The target was the RNA polymerase sigma factor SigS from Staphylococcus aureus.

Target sequence: MKFNDVYNKHHKIIHHLLKKYNISYNYDEYYQLLLIKMWQLSQIYKPSSNQSLSSFLFMRLNFYLIDLFRQQKRLNDIILCENHSPILTEQPTYFNEYDLRLQDVCALLNHRERQWLMLYLEGYKQYEIADIMSLSTSTIKLIKASVKRKCQRFFK

Starting nanobody (VHH), numbered sequentially rather than by an antibody scheme: QWQLVESGGGLVQAGGSLRLSCTASGFTLSTYTVGWYRQTAGNEREWVAAIFRNGDTVYADSVKGRFTISRDNAKNTVYLQMNSLKPEDTAVYYCAAIRITGRGALLYRLYWGQGTPVTVSS

In silico complex, binder last:
Amino acid sequence: MKFNDVYNKHHKIIHHLLKKYNISYNYDEYYQLLLIKMWQLSQIYKPSSNQSLSSFLFMRLNFYLIDLFRQQKRLNDIILCENHSPILTEQPTYFNEYDLRLQDVCALLNHRERQWLMLYLEGYKQYEIADIMSLSTSTIKLIKASVKRKCQRFFK
Amino acid sequence: QWQLVESGGGLVQAGGSLRLSCTASGFTLSTYTVGWYRQTAGNEREWVAAIFRNGDTVYADSVKGRFTISRDNAKNTVYLQMNSLKPEDTAVYYCAAIRITGRGALLYRLYWGQGTPVTVSS
């Protein structure tokens, strides 16, 4: 699969995600990171009966970007170019009141629960989430129940 | 010690051509993704083109068909051949080298050049 064809068809995902999280500072760096990640994902994508390349790219790029924001304190030094790299020292503009509450909830969730919640908030149906996460629908029901219990404290 | 240096910018008439060079010292560029970016006065840097480790190339819509990115590993250099230049291509051009180096979302190395100015007169 040629990456130029993948990019031509799917590059709007990058712009969508950067706009979704109000990325205004270091837009060029985030664009570059998402572009490289899209290239890596395109090389490992395995066609399946229920997962499109578009869905696969969106989900993985979305989680990658969120992970960049949430772990930047520990890894800011690695992001710095030794000579002239921009510094990711400012908080992204995606931290509004809803995003702050989501951040608090995500701190209570394990990895699977975070993945499930992000896909749920993006509007995926439960059977689509099961396919994307390579889990049974029974397991997805358990994850949903656990997230629902943990999240009740923050949405009251 | 680690640096990228751009060269080859200058003044050119509309319809003309320039070749920009991005040479690395202190690290091996062939293991990196190399991108070209450009910035006009008062605006954010915008991505122009990239070449990946396996030789795959990709271009922004605004330059597709006019610009060609290539790599010479022996010279530790990436080139941007810019043909059919337009006044809208006037900018400072930057190269950047990036490699994701670890597990997880947050481990990568990034080097930026200092930029080379390109002016396209009408």
């Amino acid at each position: 699969m040629k990456f130029n064809d993948v990019y031509n068809k799917h590059h709007k995902i990058i712009h969508h995600l950067l706009k979704k999280y109000n990325i205004s500072y270091n837009y060029d760096e985030y664009y570059q990171l998402l572009l490289i990640k899209m290239w890596q994902l395109s090389q490992i994508y395995k066609p399946s009966s229920n997962q499109s390349l578009s869905s696969f790219l969106f989900m993985r790029l979305n989680f990658y970007l969120i992970d960049l924001f949430r772990q930047q304190k520990r890894l800011n030094d690695i992001i710095l170019c030794e000579n002239h790299s921009p510094i990711l020292t400012e908080q992204p503009t995606y931290f509004n009141e809803y995003d702050l509450r989501l951040q608090d909830v995500c701190a209570l969730l394990n990895h699977r629960e975070r993945q499930w919640l992000m896909l749920y908030l993006e509007g995926y149906k439960q059977y689509e989430i099961a396919d994307i996460m390579s889990l049974s629908t029974s397991t997805i029901k358990l994850i949903k129940a656990s997230v629902k219990r943990k999240c009740q404290r923050f949405f009251k | 010690q680690w640096q990228l240096v751009e060269s080859g910018g200058g003044l050119v008439q509309a319809g003309g051509s320039l070749r920009l060079s991005c040479t690395a010292s202190g690290f091996t560029l062939s293991t990196y993704t190399v991108g070209w970016y450009r910035q006009t006065a008062g605006n954010e840097r915008e991505w122009v083109a990239a070449i990946f480790r396996n030789g795959d190339t990709v271009y922004a819509d605004s330059v597709k068909g006019r610009f060609t990115i290539s790599r010479d590993n022996a010279k530790n250099t990436v080139y941007l051949q810019m043909n059919s230049l337009k006044p809208e291509d006037t900018a400072v051009y930057y190269c950047a080298a990036i490699r994701i180096t670890g597990r997880g979302a947050l481990l990568y190395r990034l080097y930026w050049g200092q930029g080379t100015p390109v002016t396209v007169s009408s």

All structures and binding changes were computed predictions, not laboratory measurements.

## Mutant 1: L29D and Y108P

The predicted affinity of the L29D/Y108P mutant came out behind that of the starting design, which remained the template for further mutation. L29D put a charge in place of a hydrophobic CDR1 side chain, and Y108P replaced an aromatic CDR3 residue with a backbone-constraining proline. Neither nanobody could be placed reliably on the target, so contacts could not explain the decline.

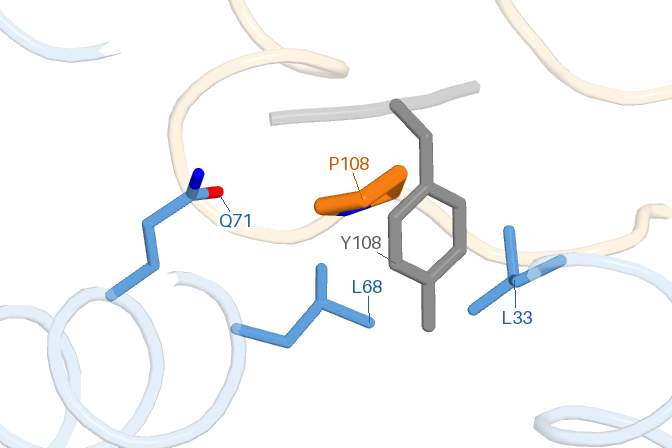
Y108P near target L33, L68 and Q71, with the old binder laid onto the new pose, the old side chain in gray, the new one in orange and target residues in blue. In every panel, a dashed line is a polar contact in that particular model; some don't hold up in repeat predictions, and the text doesn't count them.

## Mutant 2: I98L

When I98L was introduced into CDR3, predicted binding improved greatly. Whereas the template had no well-defined binding mode, the mutant settled with L98 against target Q32, L33 and I36. Leucine is as hydrophobic as isoleucine but branches farther from the backbone, so the gain probably reflected a better shape for this helical surface. The mutant became the template.

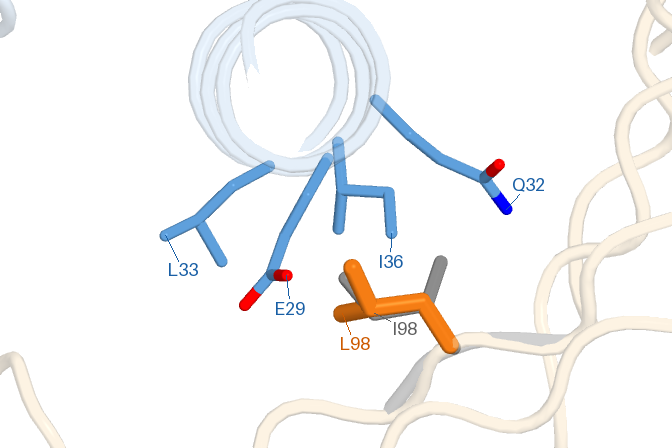
I98L beside target E29, Q32, L33 and I36, with the old binder laid onto the new pose.

## Mutant 3: T101L and A105P

With T101L and A105P in CDR3, the modelled interface became stronger. Neither threonine nor leucine at binder position 101 made a consistent contact. Binder A105 had rested against target Y64, D67 and L68, with backbone hydrogen bonds to Y64 and Q71. P105 extended that packing to target Q71 and kept the bond to Y64, although both it and binder L106 lost their backbone bonds to Q71. Proline may have stiffened the loop while adding nonpolar surface, but the mutations were not tested separately. Both were carried forward.

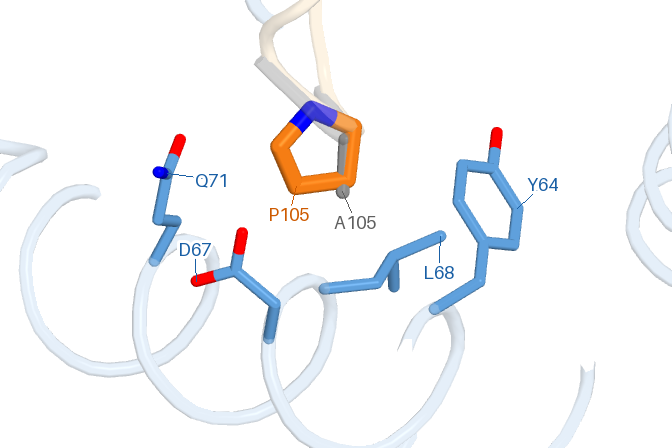
A105P with target Y64, D67, L68 and Q71.

## Mutant 4: R53D and G104S

After R53D and G104S, the binder was predicted to hold the target slightly more tightly than the template did. CDR2 residue 53 only grazed target W39, before and after the charge reversal. In CDR3, G104 had lacked a stable contact, whereas S104 hydrogen-bonded to target Q71. Binder R103 also gained a salt bridge to target E122, while binder L107 lost contact with target M118. The small gain could not be assigned to either mutation, and both entered the template.

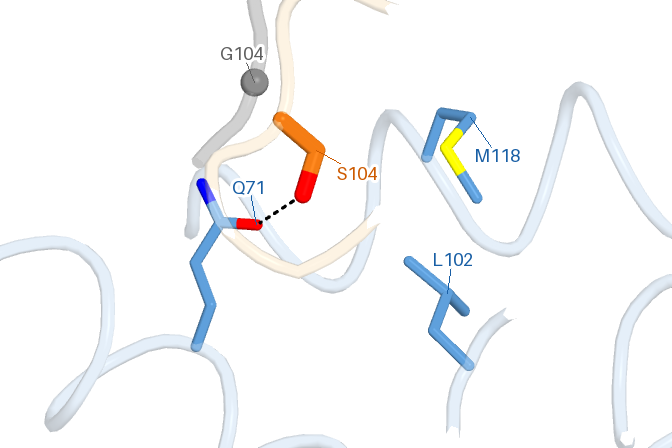
G104S with target Q71, L102 and M118.

## Mutant 5: V58W

Once V58W was made in CDR2, the predicted interaction was undermined. Binder V58 had lain against target F3, N4 and Y7, and tryptophan kept these partners while also reaching L35. However, binder T33 and Y37 lost their hydrogen bonds to target Q32, suggesting that accommodating the large ring disturbed the neighbouring interface. V58 was retained.

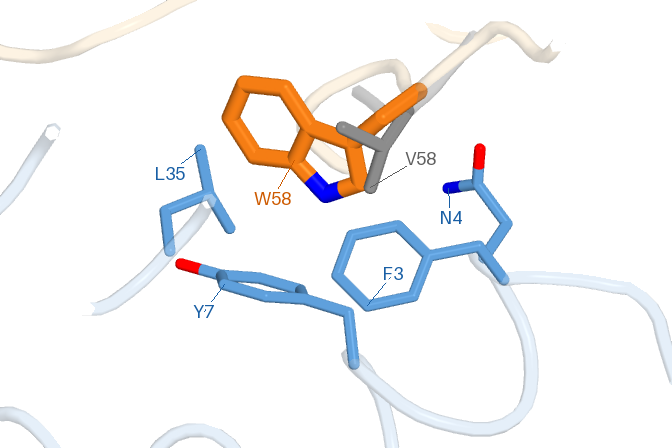
V58W with target F3, N4, Y7 and L35.

## Mutant 6: V58A and L106Y

The computed affinity of the V58A/L106Y mutant fell far behind that of the template. The shorter A58 still met target F3 and Y7 but no longer N4. In CDR3, L106 had nestled among target L68, Q71, Q72, L75 and L102. In a shifted pose, Y106 instead lay against target Y64 and hydrogen-bonded to K37 and, through its backbone, to Q72. Reduced CDR2 packing and a poor fit of tyrosine in the leucine-rich site may both have contributed. Neither mutation was kept.

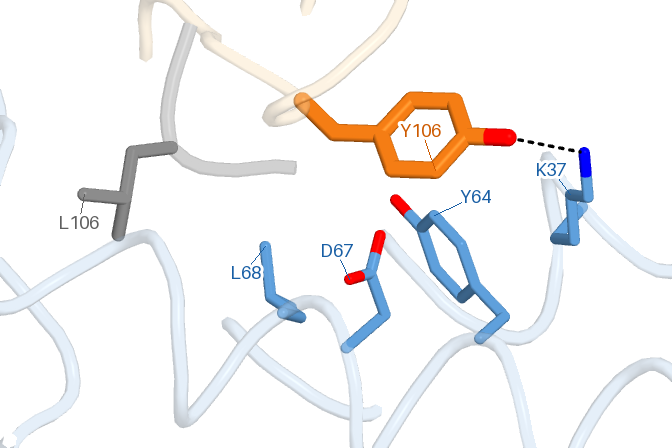
L106Y with target K37, Y64, D67 and L68, the old binder laid onto the new pose.

## Mutant 7: T57H and S104W

Introducing T57H and S104W weakened predicted binding. CDR2 residue 57 made only marginal contact with target N4 in either form. W104 exchanged the serine's hydrogen bond to target Q71 for packing against M118 and E122 and a hydrogen bond to E122. Meanwhile, binder R103 lost its salt bridge and binder L106 parted from target L68. The bulky indole may have displaced its CDR3 neighbours, although an effect of T57H could not be excluded. The template was unchanged.

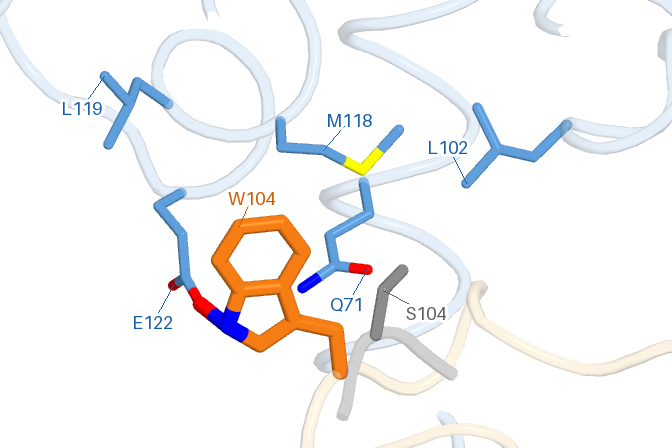
S104W with target Q71, L102, M118, L119 and E122.

## Mutant 8: V58M

With V58M, the modelled interface became far weaker. Valine had sat against target F3, N4 and Y7, but the mutant had no dependable placement, so its contacts could not be compared. Together with V58W and, less directly, V58A, this suggested that the site suited a compact, β-branched side chain, and that hydrophobicity alone was insufficient. The mutation was discarded.

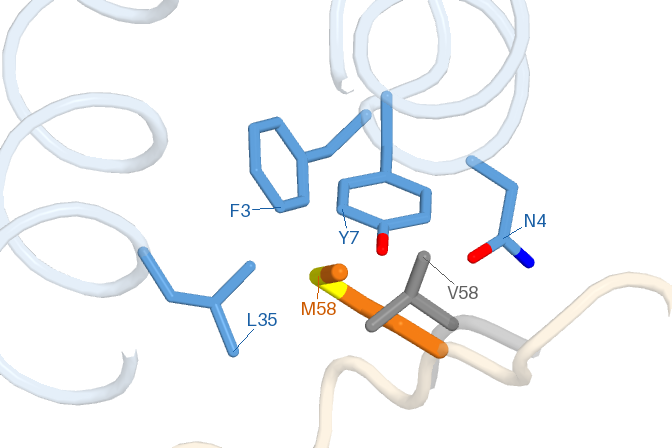
V58M with target F3, N4, Y7 and L35.

## Mutant 9: I100M and L106Y

After I100M and L106Y in CDR3, the binder was expected to hold the target more loosely than the template did. M100 preserved the isoleucine's contacts with target L33 and I36. Y106 stayed against target Q71 and L102 but left L68, Q72 and L75 for L121 and E122, hydrogen-bonding to E122 and the M118 backbone. Both mutants containing L106Y thus traded aliphatic packing for polar bonds and fared worse. This pointed to a preference for leucine, although L106Y was never tested alone. Neither mutation was adopted.

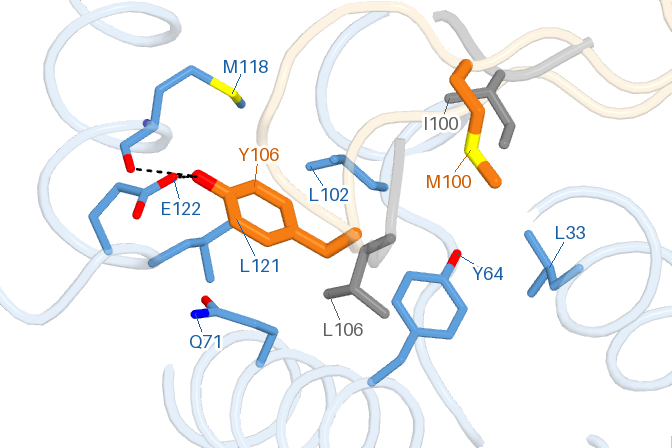
L106Y and I100M with target L33, Y64, Q71, L102, M118, L121 and E122.

## Mutant 10: S104G

Once the reversion S104G was made, the predicted interaction was preserved at about the template's level. Glycine lost the hydrogen bond to target Q71, and the salt bridge from binder R103 to target E122 disappeared. In possible compensation, binder R103 and L107 gained packing against target M118, and the backbone of binder L110 bonded to target Q103. The serine therefore appeared dispensable, though the template kept it.

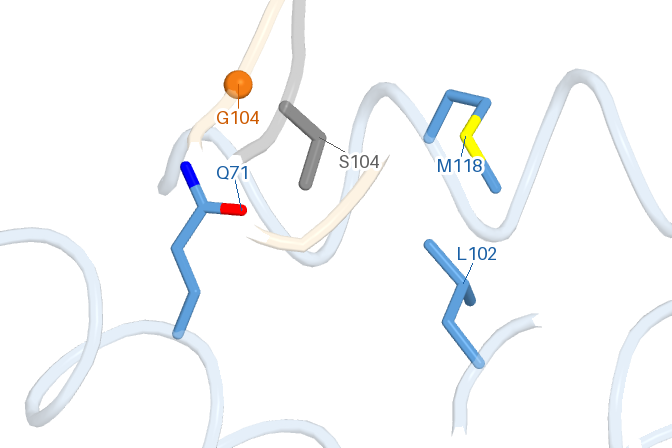
S104G with target Q71, L102 and M118.

## Mutant 11: F52V and A96Y

Set against the template, the F52V/A96Y mutant came out behind in predicted affinity. In CDR2, F52 had spanned a hydrophobic patch of target F3, L35, I36 and W39, of which valine reached only F3. In CDR3, A96 had bonded to target Q32 through its backbone, while Y96 both hydrogen-bonded to Q32 and leaned against it. Binder W47 also lost contact with target Y31. Removal of the F52 ring was a plausible cause, but crowding by Y96 could also have contributed. Both mutations were dropped.

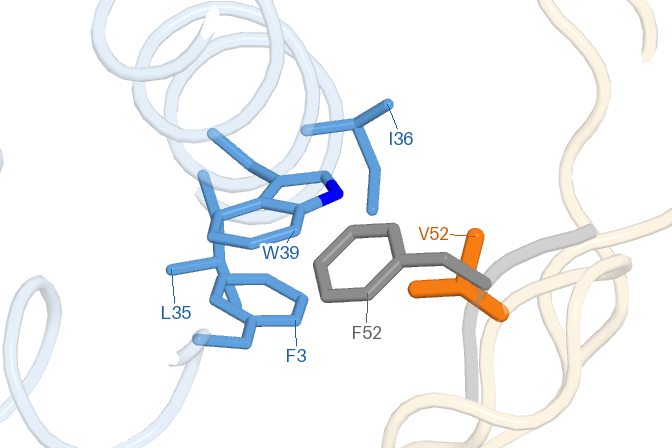
F52V with target F3, L35, I36 and W39.

## Mutant 12: A96R and L107V

When A96R and L107V were introduced into CDR3, predicted binding stayed about the same. R96 kept the backbone bond to target Q32 and added packing and a salt bridge with D28. Binder L107 had rested on target L102, whereas the shorter valine only brushed L102 and M118. Contacts were also lost between binder W112 and target D28, and between binder L106 and target L75. Gains and losses may have cancelled, and the template stood.

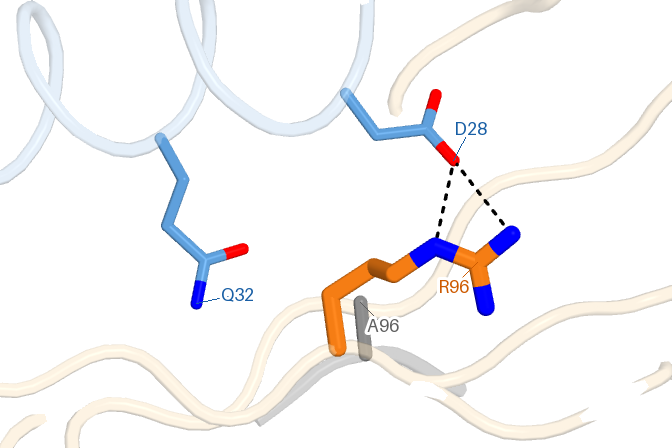
A96R with target D28 and Q32.

## Mutant 13: N54L and A96S

With N54L and A96S, the modelled interface became neither appreciably stronger nor weaker. In CDR2, L54 lay against target W39 as asparagine had, and binder S96 maintained a hydrogen bond to target Q32. Both positions thus kept their partners, which probably explained the tolerance, even though binder I100 lost its packing against target L33 and I36. Neither mutation was carried forward.

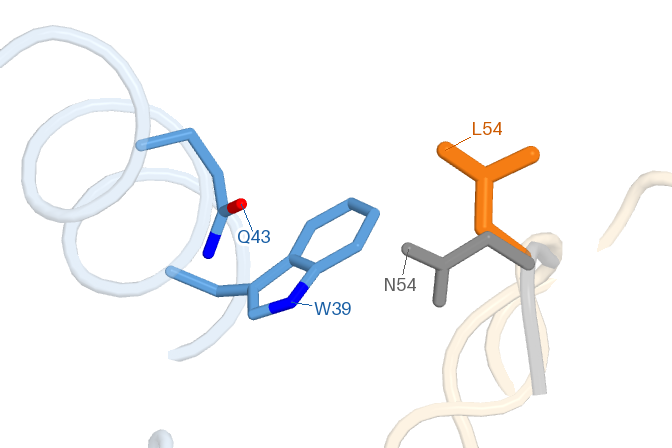
N54L with target W39 and Q43.

## Mutant 14: D53I

After D53I in CDR2, the binder was predicted to hold the target about as tightly as the template did. Isoleucine packed against target W39, which aspartate had scarcely reached. This nonpolar contact may have been offset elsewhere, since binder Y37 lost a hydrogen bond to the target D28 backbone and its packing against Q32, and binder I100 left target L33. D53 was retained.

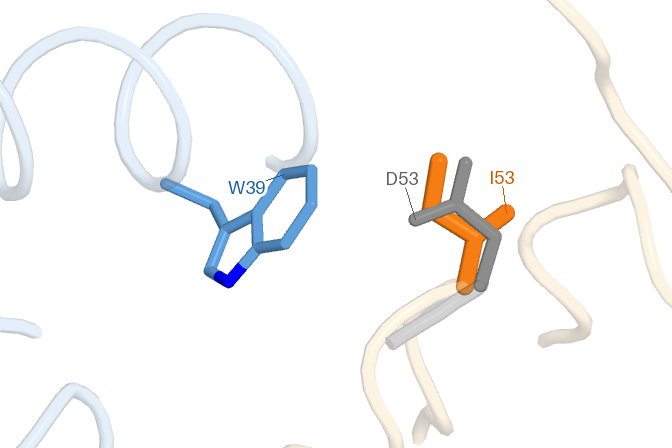
D53I with target W39.

## Final design and target preferences

The best design was mutant 4, which carried R53D, I98L, T101L, G104S and A105P. Its interface was modelled with confidence, and its predicted binding far exceeded that of the starting nanobody.

Final sequence: QWQLVESGGGLVQAGGSLRLSCTASGFTLSTYTVGWYRQTAGNEREWVAAIFDNGDTVYADSVKGRFTISRDNAKNTVYLQMNSLKPEDTAVYYCAALRILGRSPLLYRLYWGQGTPVTVSS

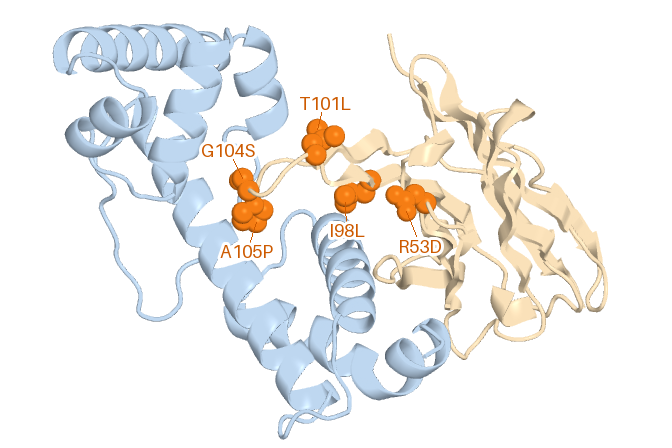
The final complex, with the target in pale blue, the binder in pale orange and side chains that differ from the start as orange spheres.

The predictions favored closely fitting hydrophobic side chains on the target's helices. The clearest cases, each isolated by single mutations, were leucine at binder position 98, against target Q32, L33 and I36, and valine at binder position 58, against target F3, N4 and Y7. Double mutants gave less direct support for an aromatic F52 over target L35, I36 and W39, a rigid P105 beside target Y64 and L68, and an aliphatic L106 among target L68, L75 and L102. Polar contacts surrounded this core, although their contributions were not isolated: binder T33, Y37 and A96 bonded to target Q32, binder R45 to target D28, and binder Y108 to target E29.

Binder positions 53, 54, 96, 104 and 107 each accepted at least one substitution with little predicted change. The predictions disfavored isoleucine at binder position 98 and methionine or tryptophan at 58. Within double mutants, they also disfavored alanine at 58, valine at 52, tryptophan at 104 and tyrosine at 106. Overall, they favored preserving the fit of the hydrophobic core over adding bulky side chains that made new contacts at the expense of existing ones.